Editing a minibinder against a Flavobacterium DUF4251 protein

The target is a DUF4251 domain-containing protein from an unclassified Flavobacterium, and the sequence shown may be just one domain of it.

Target sequence: MKTRMWILLFLSTLNTIGQNLEKLKSNTKKIYDANYTMDFEAVTELTYPSIVAQIGKEQFIAQLDANYQNDEFRMRLEIVNPTFSYSNIKKIESHSFCVISYKNPVRYFFENKLDGLSAPRRVALLKQTTLATDVIFEPKRNSISVKRNSKLIAVYDDNTNFQWMFFNFDDVGQRQLFYTTFNNNVKKELGL

The binder has 63 residues and three helices.

Starting design: MPSFRSYFDPGSPEYKRYRRRRRRRSLLAIAALLLDLAETTDDPEEAAFYRSRYRLVLAAYRA

Here is the predicted structure of the unmutated complex.
Amino acid sequence: MKTRMWILLFLSTLNTIGQNLEKLKSNTKKIYDANYTMDFEAVTELTYPSIVAQIGKEQFIAQLDANYQNDEFRMRLEIVNPTFSYSNIKKIESHSFCVISYKNPVRYFFENKLDGLSAPRRVALLKQTTLATDVIFEPKRNSISVKRNSKLIAVYDDNTNFQWMFFNFDDVGQRQLFYTTFNNNVKKELGL
Amino acid sequence: MPSFRSYFDPGSPEYKRYRRRRRRRSLLAIAALLLDLAETTDDPEEAAFYRSRYRLVLAAYRA
Repeated sequence: MKTRMWILLFLSTLNTIGQNLEKLKSNTKKIYDANYTMDFEAVTELTYPSIVAQIGKEQFIAQLDANYQNDEFRMRLEIVNPTFSYSNIKKIESHSFCVISYKNPVRYFFENKLDGLSAPRRVALLKQTTLATDVIFEPKRNSISVKRNSKLIAVYDDNTNFQWMFFNFDDVGQRQLFYTTFNNNVKKELGL
Repeated sequence: MPSFRSYFDPGSPEYKRYRRRRRRRSLLAIAALLLDLAETTDDPEEAAFYRSRYRLVLAAYRA
């Protein structure tokens, strides 16, 4: 009787852990697809709540939209089916974390033709503001390709109502808010 | 900086229509790319995947 009850508890726990990992992978794909289709309402719903609370939903969506398109350019994610690398899930106090790394190349198509002065200036700015391994201007397409490596930090806690939600480390503001929201021990444990 | 912010409040119907119009333009370009990939890729499973992504992008375009 007692041995069978312990076995059932262990099997139930293993099933719950497997379901939680599958939800992490599902939400990771969902936020990528939402960015890919510029569904910024969906991106907002998967973003850690303190980010939206800081500036408000409509302002957050406007900033996301401006990063993808404005009077100067349109930006597009290049990978249709990305490959995500998941760290071990680490529970630190009341929070669970996963660092997700992936290749995330993007291309910027400029509305006005870049010339010998403006093209190098745009390339330099993108090198400064991204973790790109390569930034290439293509004159024939009037575009700049950015081969960047991206990270998402997934968090599961009371604030997320026990759903996996994300910090996008391509965004300076989200990166800074992560470091002010969680202590230095979290940063160290995650290798950040 | 977003060039749009000087004329519209981010929550306004005017901004939402502007954003939707620009998003639809980008989604058409992505849909065209995905359809071309589906028709030129020689792996049937990859082609089927590109067609499923194309349908997702079309749904986003129509929303």

The site on the target spans helices, loops and strands. It mixes acidic residues (D33, E41, E58, D65), basic ones (R74, R76) and uncharged surfaces (Y36, T37, M38, V80). All structures and binding effects here are computed and would need experiments to confirm them. Each variant is compared with the parent sequence, the best design so far, and edits always refer to binder residues.

1. Binder P2, in the opening loop, rests on target A66. Does P2M leave binding unchanged? Prediction: yes, essentially. Methionine finds no steady partner. Binder I30 gains contact with target R76, while hydrogen bonds to target D71 and the T37 backbone disappear. The proline contact seems dispensable, and the parent sequence stays.

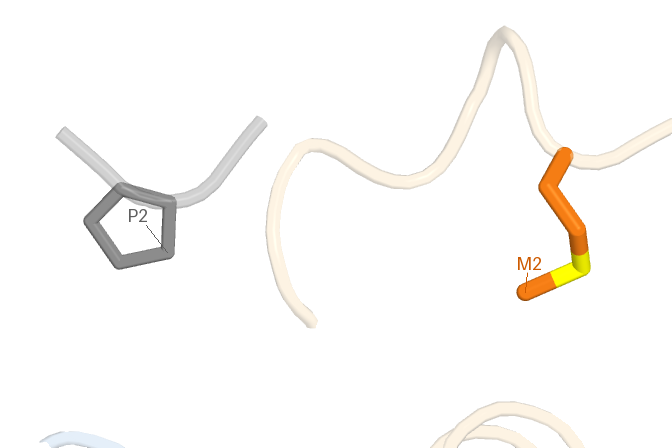
P2M, with the old side chain gray and the new one orange; target residues, blue in these close-ups, are too distant to appear. The close-ups each come from a single predicted structure, whose polar contacts are dashed; the text follows the consensus of the predictions, so the two can differ.

2. Binder F4, in helix 1, has no steady target contact. Does the F4Y variant hold on more tightly? Prediction: seemingly not; its grip stays similar. Tyrosine lies against target N70 and D71, but binder S3 loses its hydrogen bond to D71, perhaps an even trade. The edit is not kept.

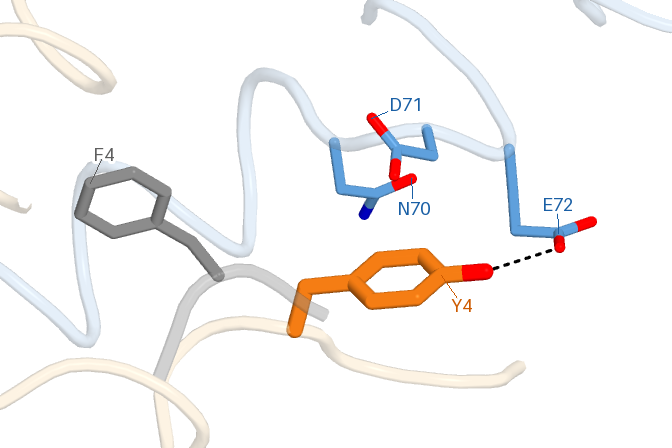
F4Y beside target N70, D71 and E72.

3. In binder helix 2, Y15 lies on target A62 and hydrogen-bonds to D65, while K16 grazes target E58 and L33 grazes R76. Briefly, what do Y15M, K16N and L33I do to binding? Prediction: they impair it. I33 settles against target R76, but M15 and N16 make no steady contact, and binder P10 slips off target E58 and A62. Losing tyrosine's ring and hydroxyl is a plausible cause, although the edits are not tested separately. All are dropped.

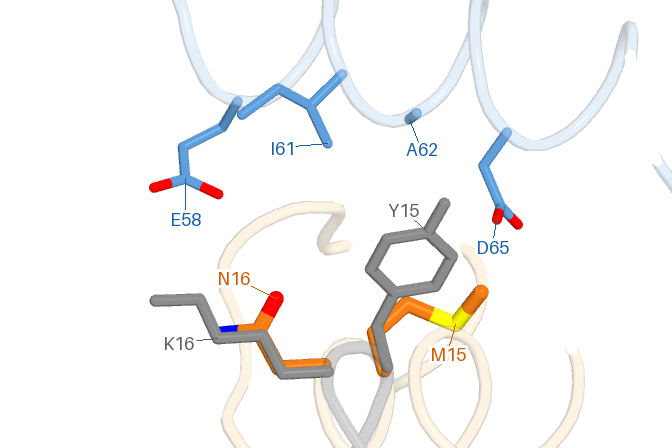
Y15M and K16N with target E58, I61, A62 and D65.

4. Binder P2 still sits against target A66. Does P2R weaken the interaction? Prediction: no, it is essentially unaffected. Arginine only brushes target D71. Binder R22 gains a salt bridge to target E111, and S3 loses its bond to D71. This loop position again appears tolerant, and the parent sequence stays.

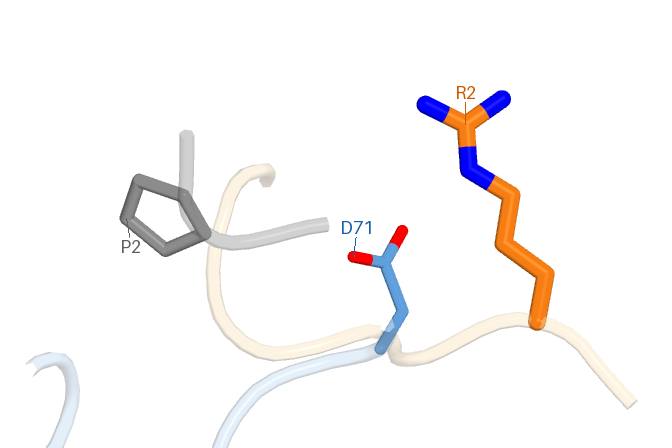
P2R near target D71, with the two binders superimposed.

5. In binder helix 2, R23 hydrogen-bonds to the backbone of target T37 and M38, L27 covers those same residues, and L33 just reaches target R76. Is binding worse or better with R23K, L27K and L33P? Prediction: much worse, with no reliable placement of the binder. Lysine offers fewer hydrogen-bonding options than arginine at 23 and puts charge into a nonpolar contact at 27, while proline tends to break helices. Any of these could contribute, and none is kept.

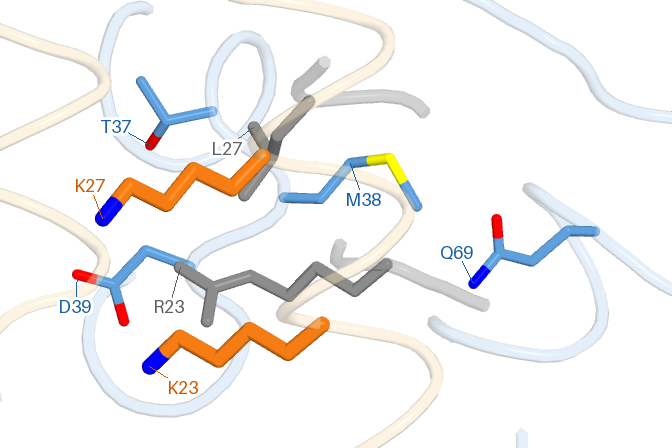
R23K and L27K with target T37, M38, D39 and Q69.

6. Binder L56, in helix 3, contacts target T37. How would you summarise the binding consequence of L56F? Prediction: enhanced binding. Phenylalanine keeps T37 and also reaches target D33, so the broader ring probably covers this helical surface more fully. The gain comes even though binder S3 loses its hydrogen bond to target D71. This variant becomes the parent sequence.

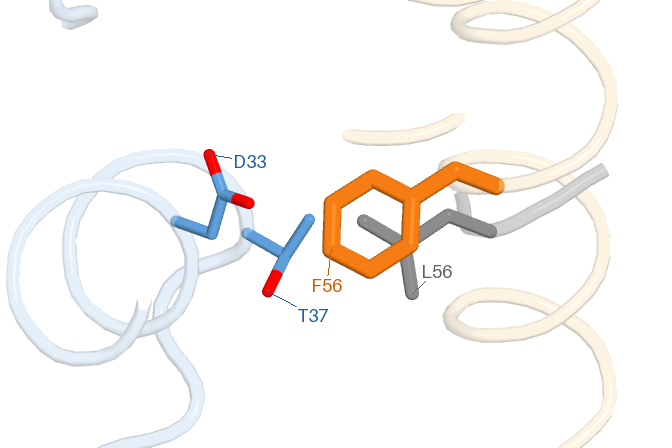
L56F with target D33 and T37.

7. Binder F49, in helix 3, leans on target V80 and N81. Does F49W leave binding unchanged? Prediction: yes, more or less. Tryptophan retains only N81. Binder R53 gains contact with target Y36 but also sits near the like-charged target K29, so gains and losses may cancel. The edit is set aside.

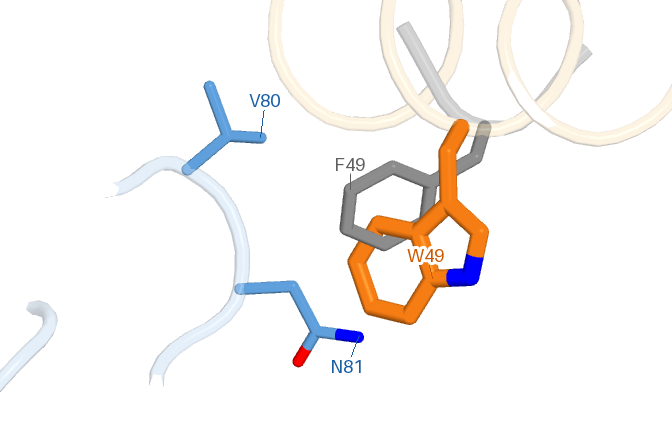
F49W beside target V80 and N81.

8. In the current parent sequence's model, the opening loop's M1 skims target L125 and P2 rests on F73, while S26 in helix 2 touches target M38. Does the variant with M1N, P2R and S26A hold on more tightly? Prediction: seemingly not; its grip loosens sharply. The binder adopts a different pose, with none of the new residues in steady contact. P2R alone was neutral earlier, and these small lost contacts do not readily explain so large a drop. The variant is discarded.

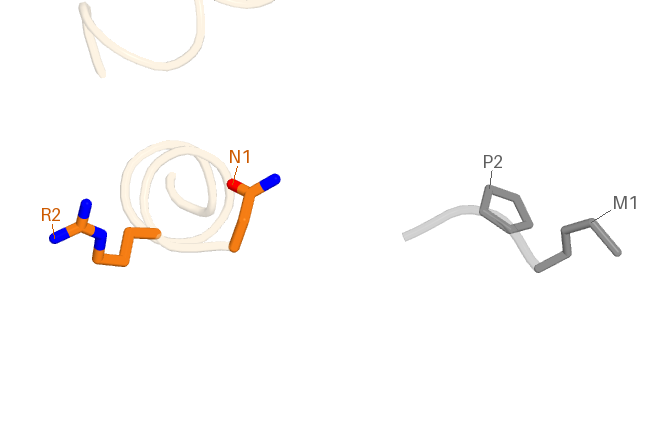
P2R and M1N on superimposed binders, with no target residue near enough to draw.

9. Binder R19, in helix 2, forms a salt bridge with target E41, lies against D65 and has a backbone hydrogen bond with Q69. Briefly, what does R19Y do to binding? Prediction: it impairs it severely. The pose changes, and tyrosine has no lasting contact. This single edit suggests that a long, positive side chain between the target's acids helps anchor the binder. R19 stays.

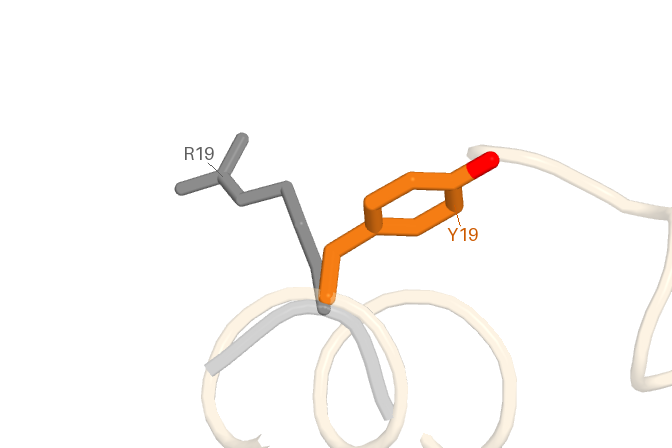
R19Y on superimposed binders, with no target residue within drawing range.

10. Binder A29, in helix 2, only grazes target R76. Does A29E weaken the interaction? Prediction: no, the interaction tightens. Glutamate forms salt bridges with target R74 and R76, although binder Y18 loses its hydrogen bond to target D71. An acid probably suits this basic strand surface, which alanine could scarcely reach. A29E joins L56F in the parent sequence.

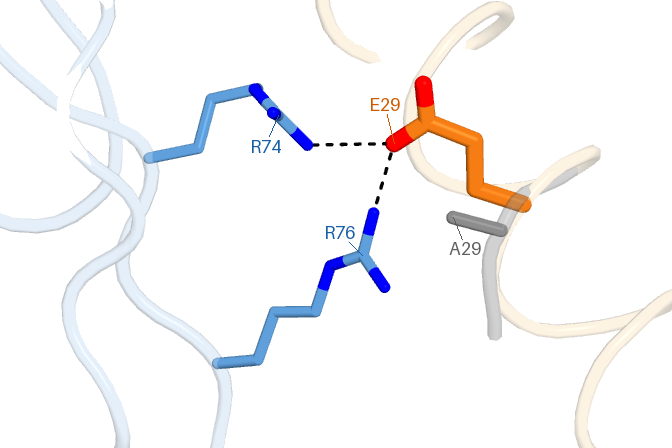
A29E with target R74 and R76.

11. Binder F4 now rests on target A66, S26 touches M38 and hydrogen-bonds to Q69, and F49 lies on V80 and N81. Is binding worse or better with F4Y, S26A and F49W together? Prediction: better. Y4 has no steady partner, A26 lightly touches target M38, Q69 and R76, and W49 keeps N81. Binder R53 gains target Y36, while E29 loses R76. These contacts do not clearly explain the gain. F4Y and F49W were each neutral in earlier backgrounds, and S26A was part of a much poorer variant, so context seems to matter and no single edit earns the credit. All three carry forward.

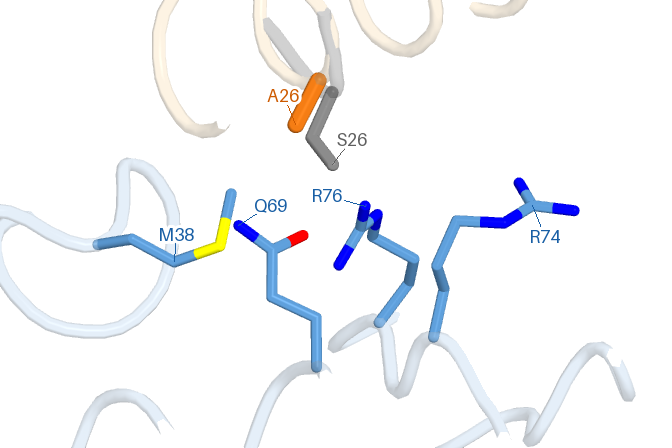
S26A among target M38, Q69, R74 and R76.

12. Binder R5, in helix 1, has no steady contact. R19 pairs with target E41 and lies along I61 and D65, and V57 in helix 3 touches target Y36. What is the binding consequence of R5K, R19D and V57H? Prediction: greatly reduced binding, with no dependable pose. Aspartate would face the target's acids with a like charge, making R19D the leading suspect given the R19Y result. A polar histidine against Y36 could add to the harm. The parent sequence stays.

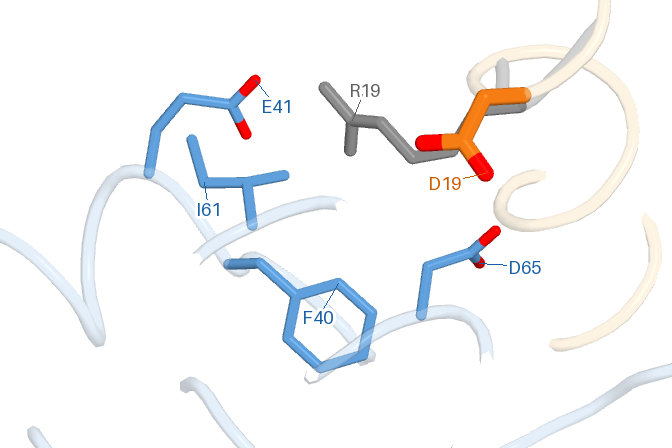
R19D overlaid on the parent sequence's pose, with target F40, E41, I61 and D65.

13. Binder W49 rests against target N81. Does W49S leave binding unchanged? Prediction: yes, roughly. Serine hardly reaches target V80, yet removing the large ring costs little, which suggests that position 49 is peripheral. With no clear gain, W49 remains.

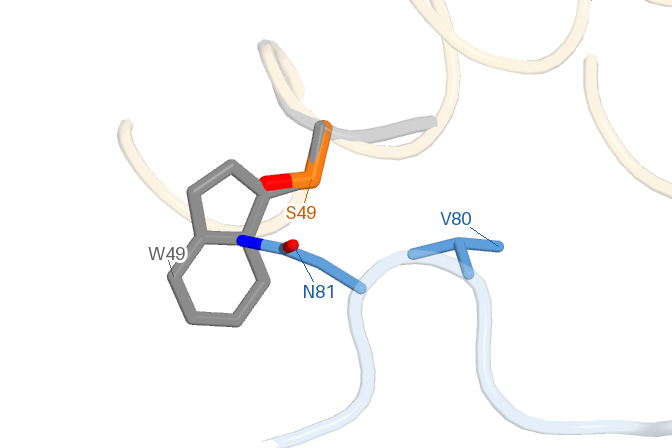
W49S beside target V80 and N81.

14. Next along helix 3, binder Y50 presses on target V80. Does the Y50L variant hold on more tightly? Prediction: seemingly not; its grip becomes far looser. Leucine makes no steady contact. Tyrosine's longer, flat side chain may be needed to reach this loop, though one lost contact only partly explains the size of the drop. Y50 stays.

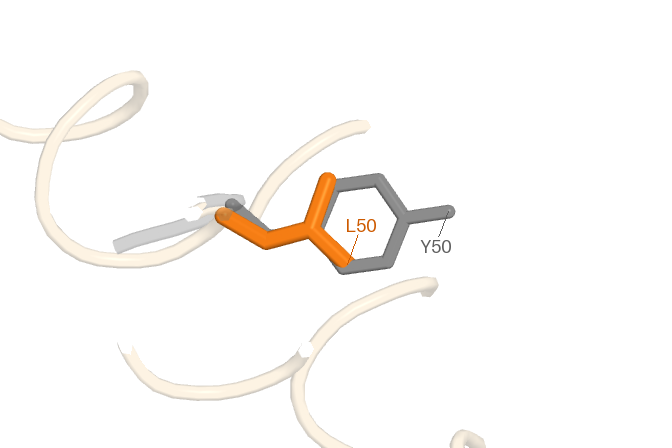
Y50L on superimposed binders, with no target residue close enough to show.

15. Binder Y4, in helix 1, lacks a steady target partner. Briefly, what does Y4K do to binding? Prediction: no appreciable effect. Lysine merely brushes target D71 and forms no salt bridge, consistent with a position outside the main interface. The edit is not kept.

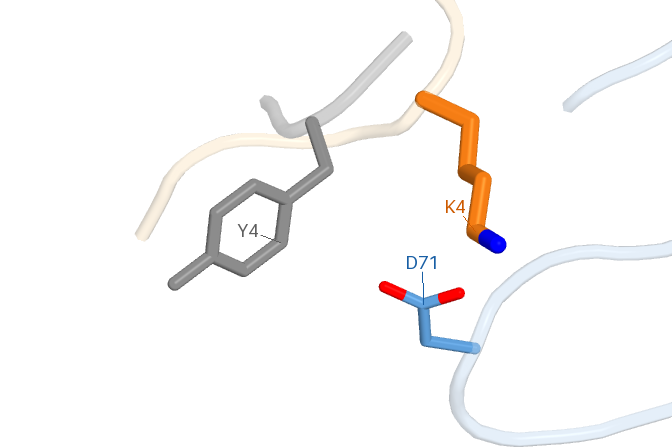
Y4K near target D71.

The best design overall is variant 11, carrying F4Y, S26A, A29E, F49W and L56F. It is predicted to bind far better than the starting design, and its interface is modelled with confidence.

Final design: MPSYRSYFDPGSPEYKRYRRRRRRRALLEIAALLLDLAETTDDPEEAAWYRSRYRFVLAAYRA

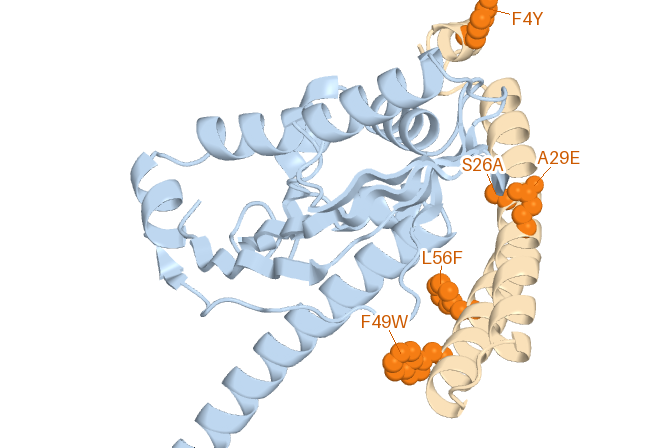
The whole final complex, with the target pale blue, the binder pale orange and the changed side chains as orange spheres.

The predictions favor a binder that grips this target through helices 2 and 3, with charges matched locally. Helix 2 wants arginine at 19 facing target E41 and D65, and glutamate at 29 facing target R74. Helix 3 wants aromatic rings at 50, against target V80, and at 56, over target D33 and T37.

The models also favor keeping binder Y15 at target D65, K16 at E58, R23 at the T37 and M38 backbone, nonpolar L27 on T37 and V57 on Y36, though these were only edited in groups. Binder R53, never edited, bridges to target D33. Binder positions 2, 4 and 49 appear tolerant of varied side chains. The predictions argue against losing the positive charge at 19 or the ring at 50 and, less directly, against charge at 27 or proline within helix 2.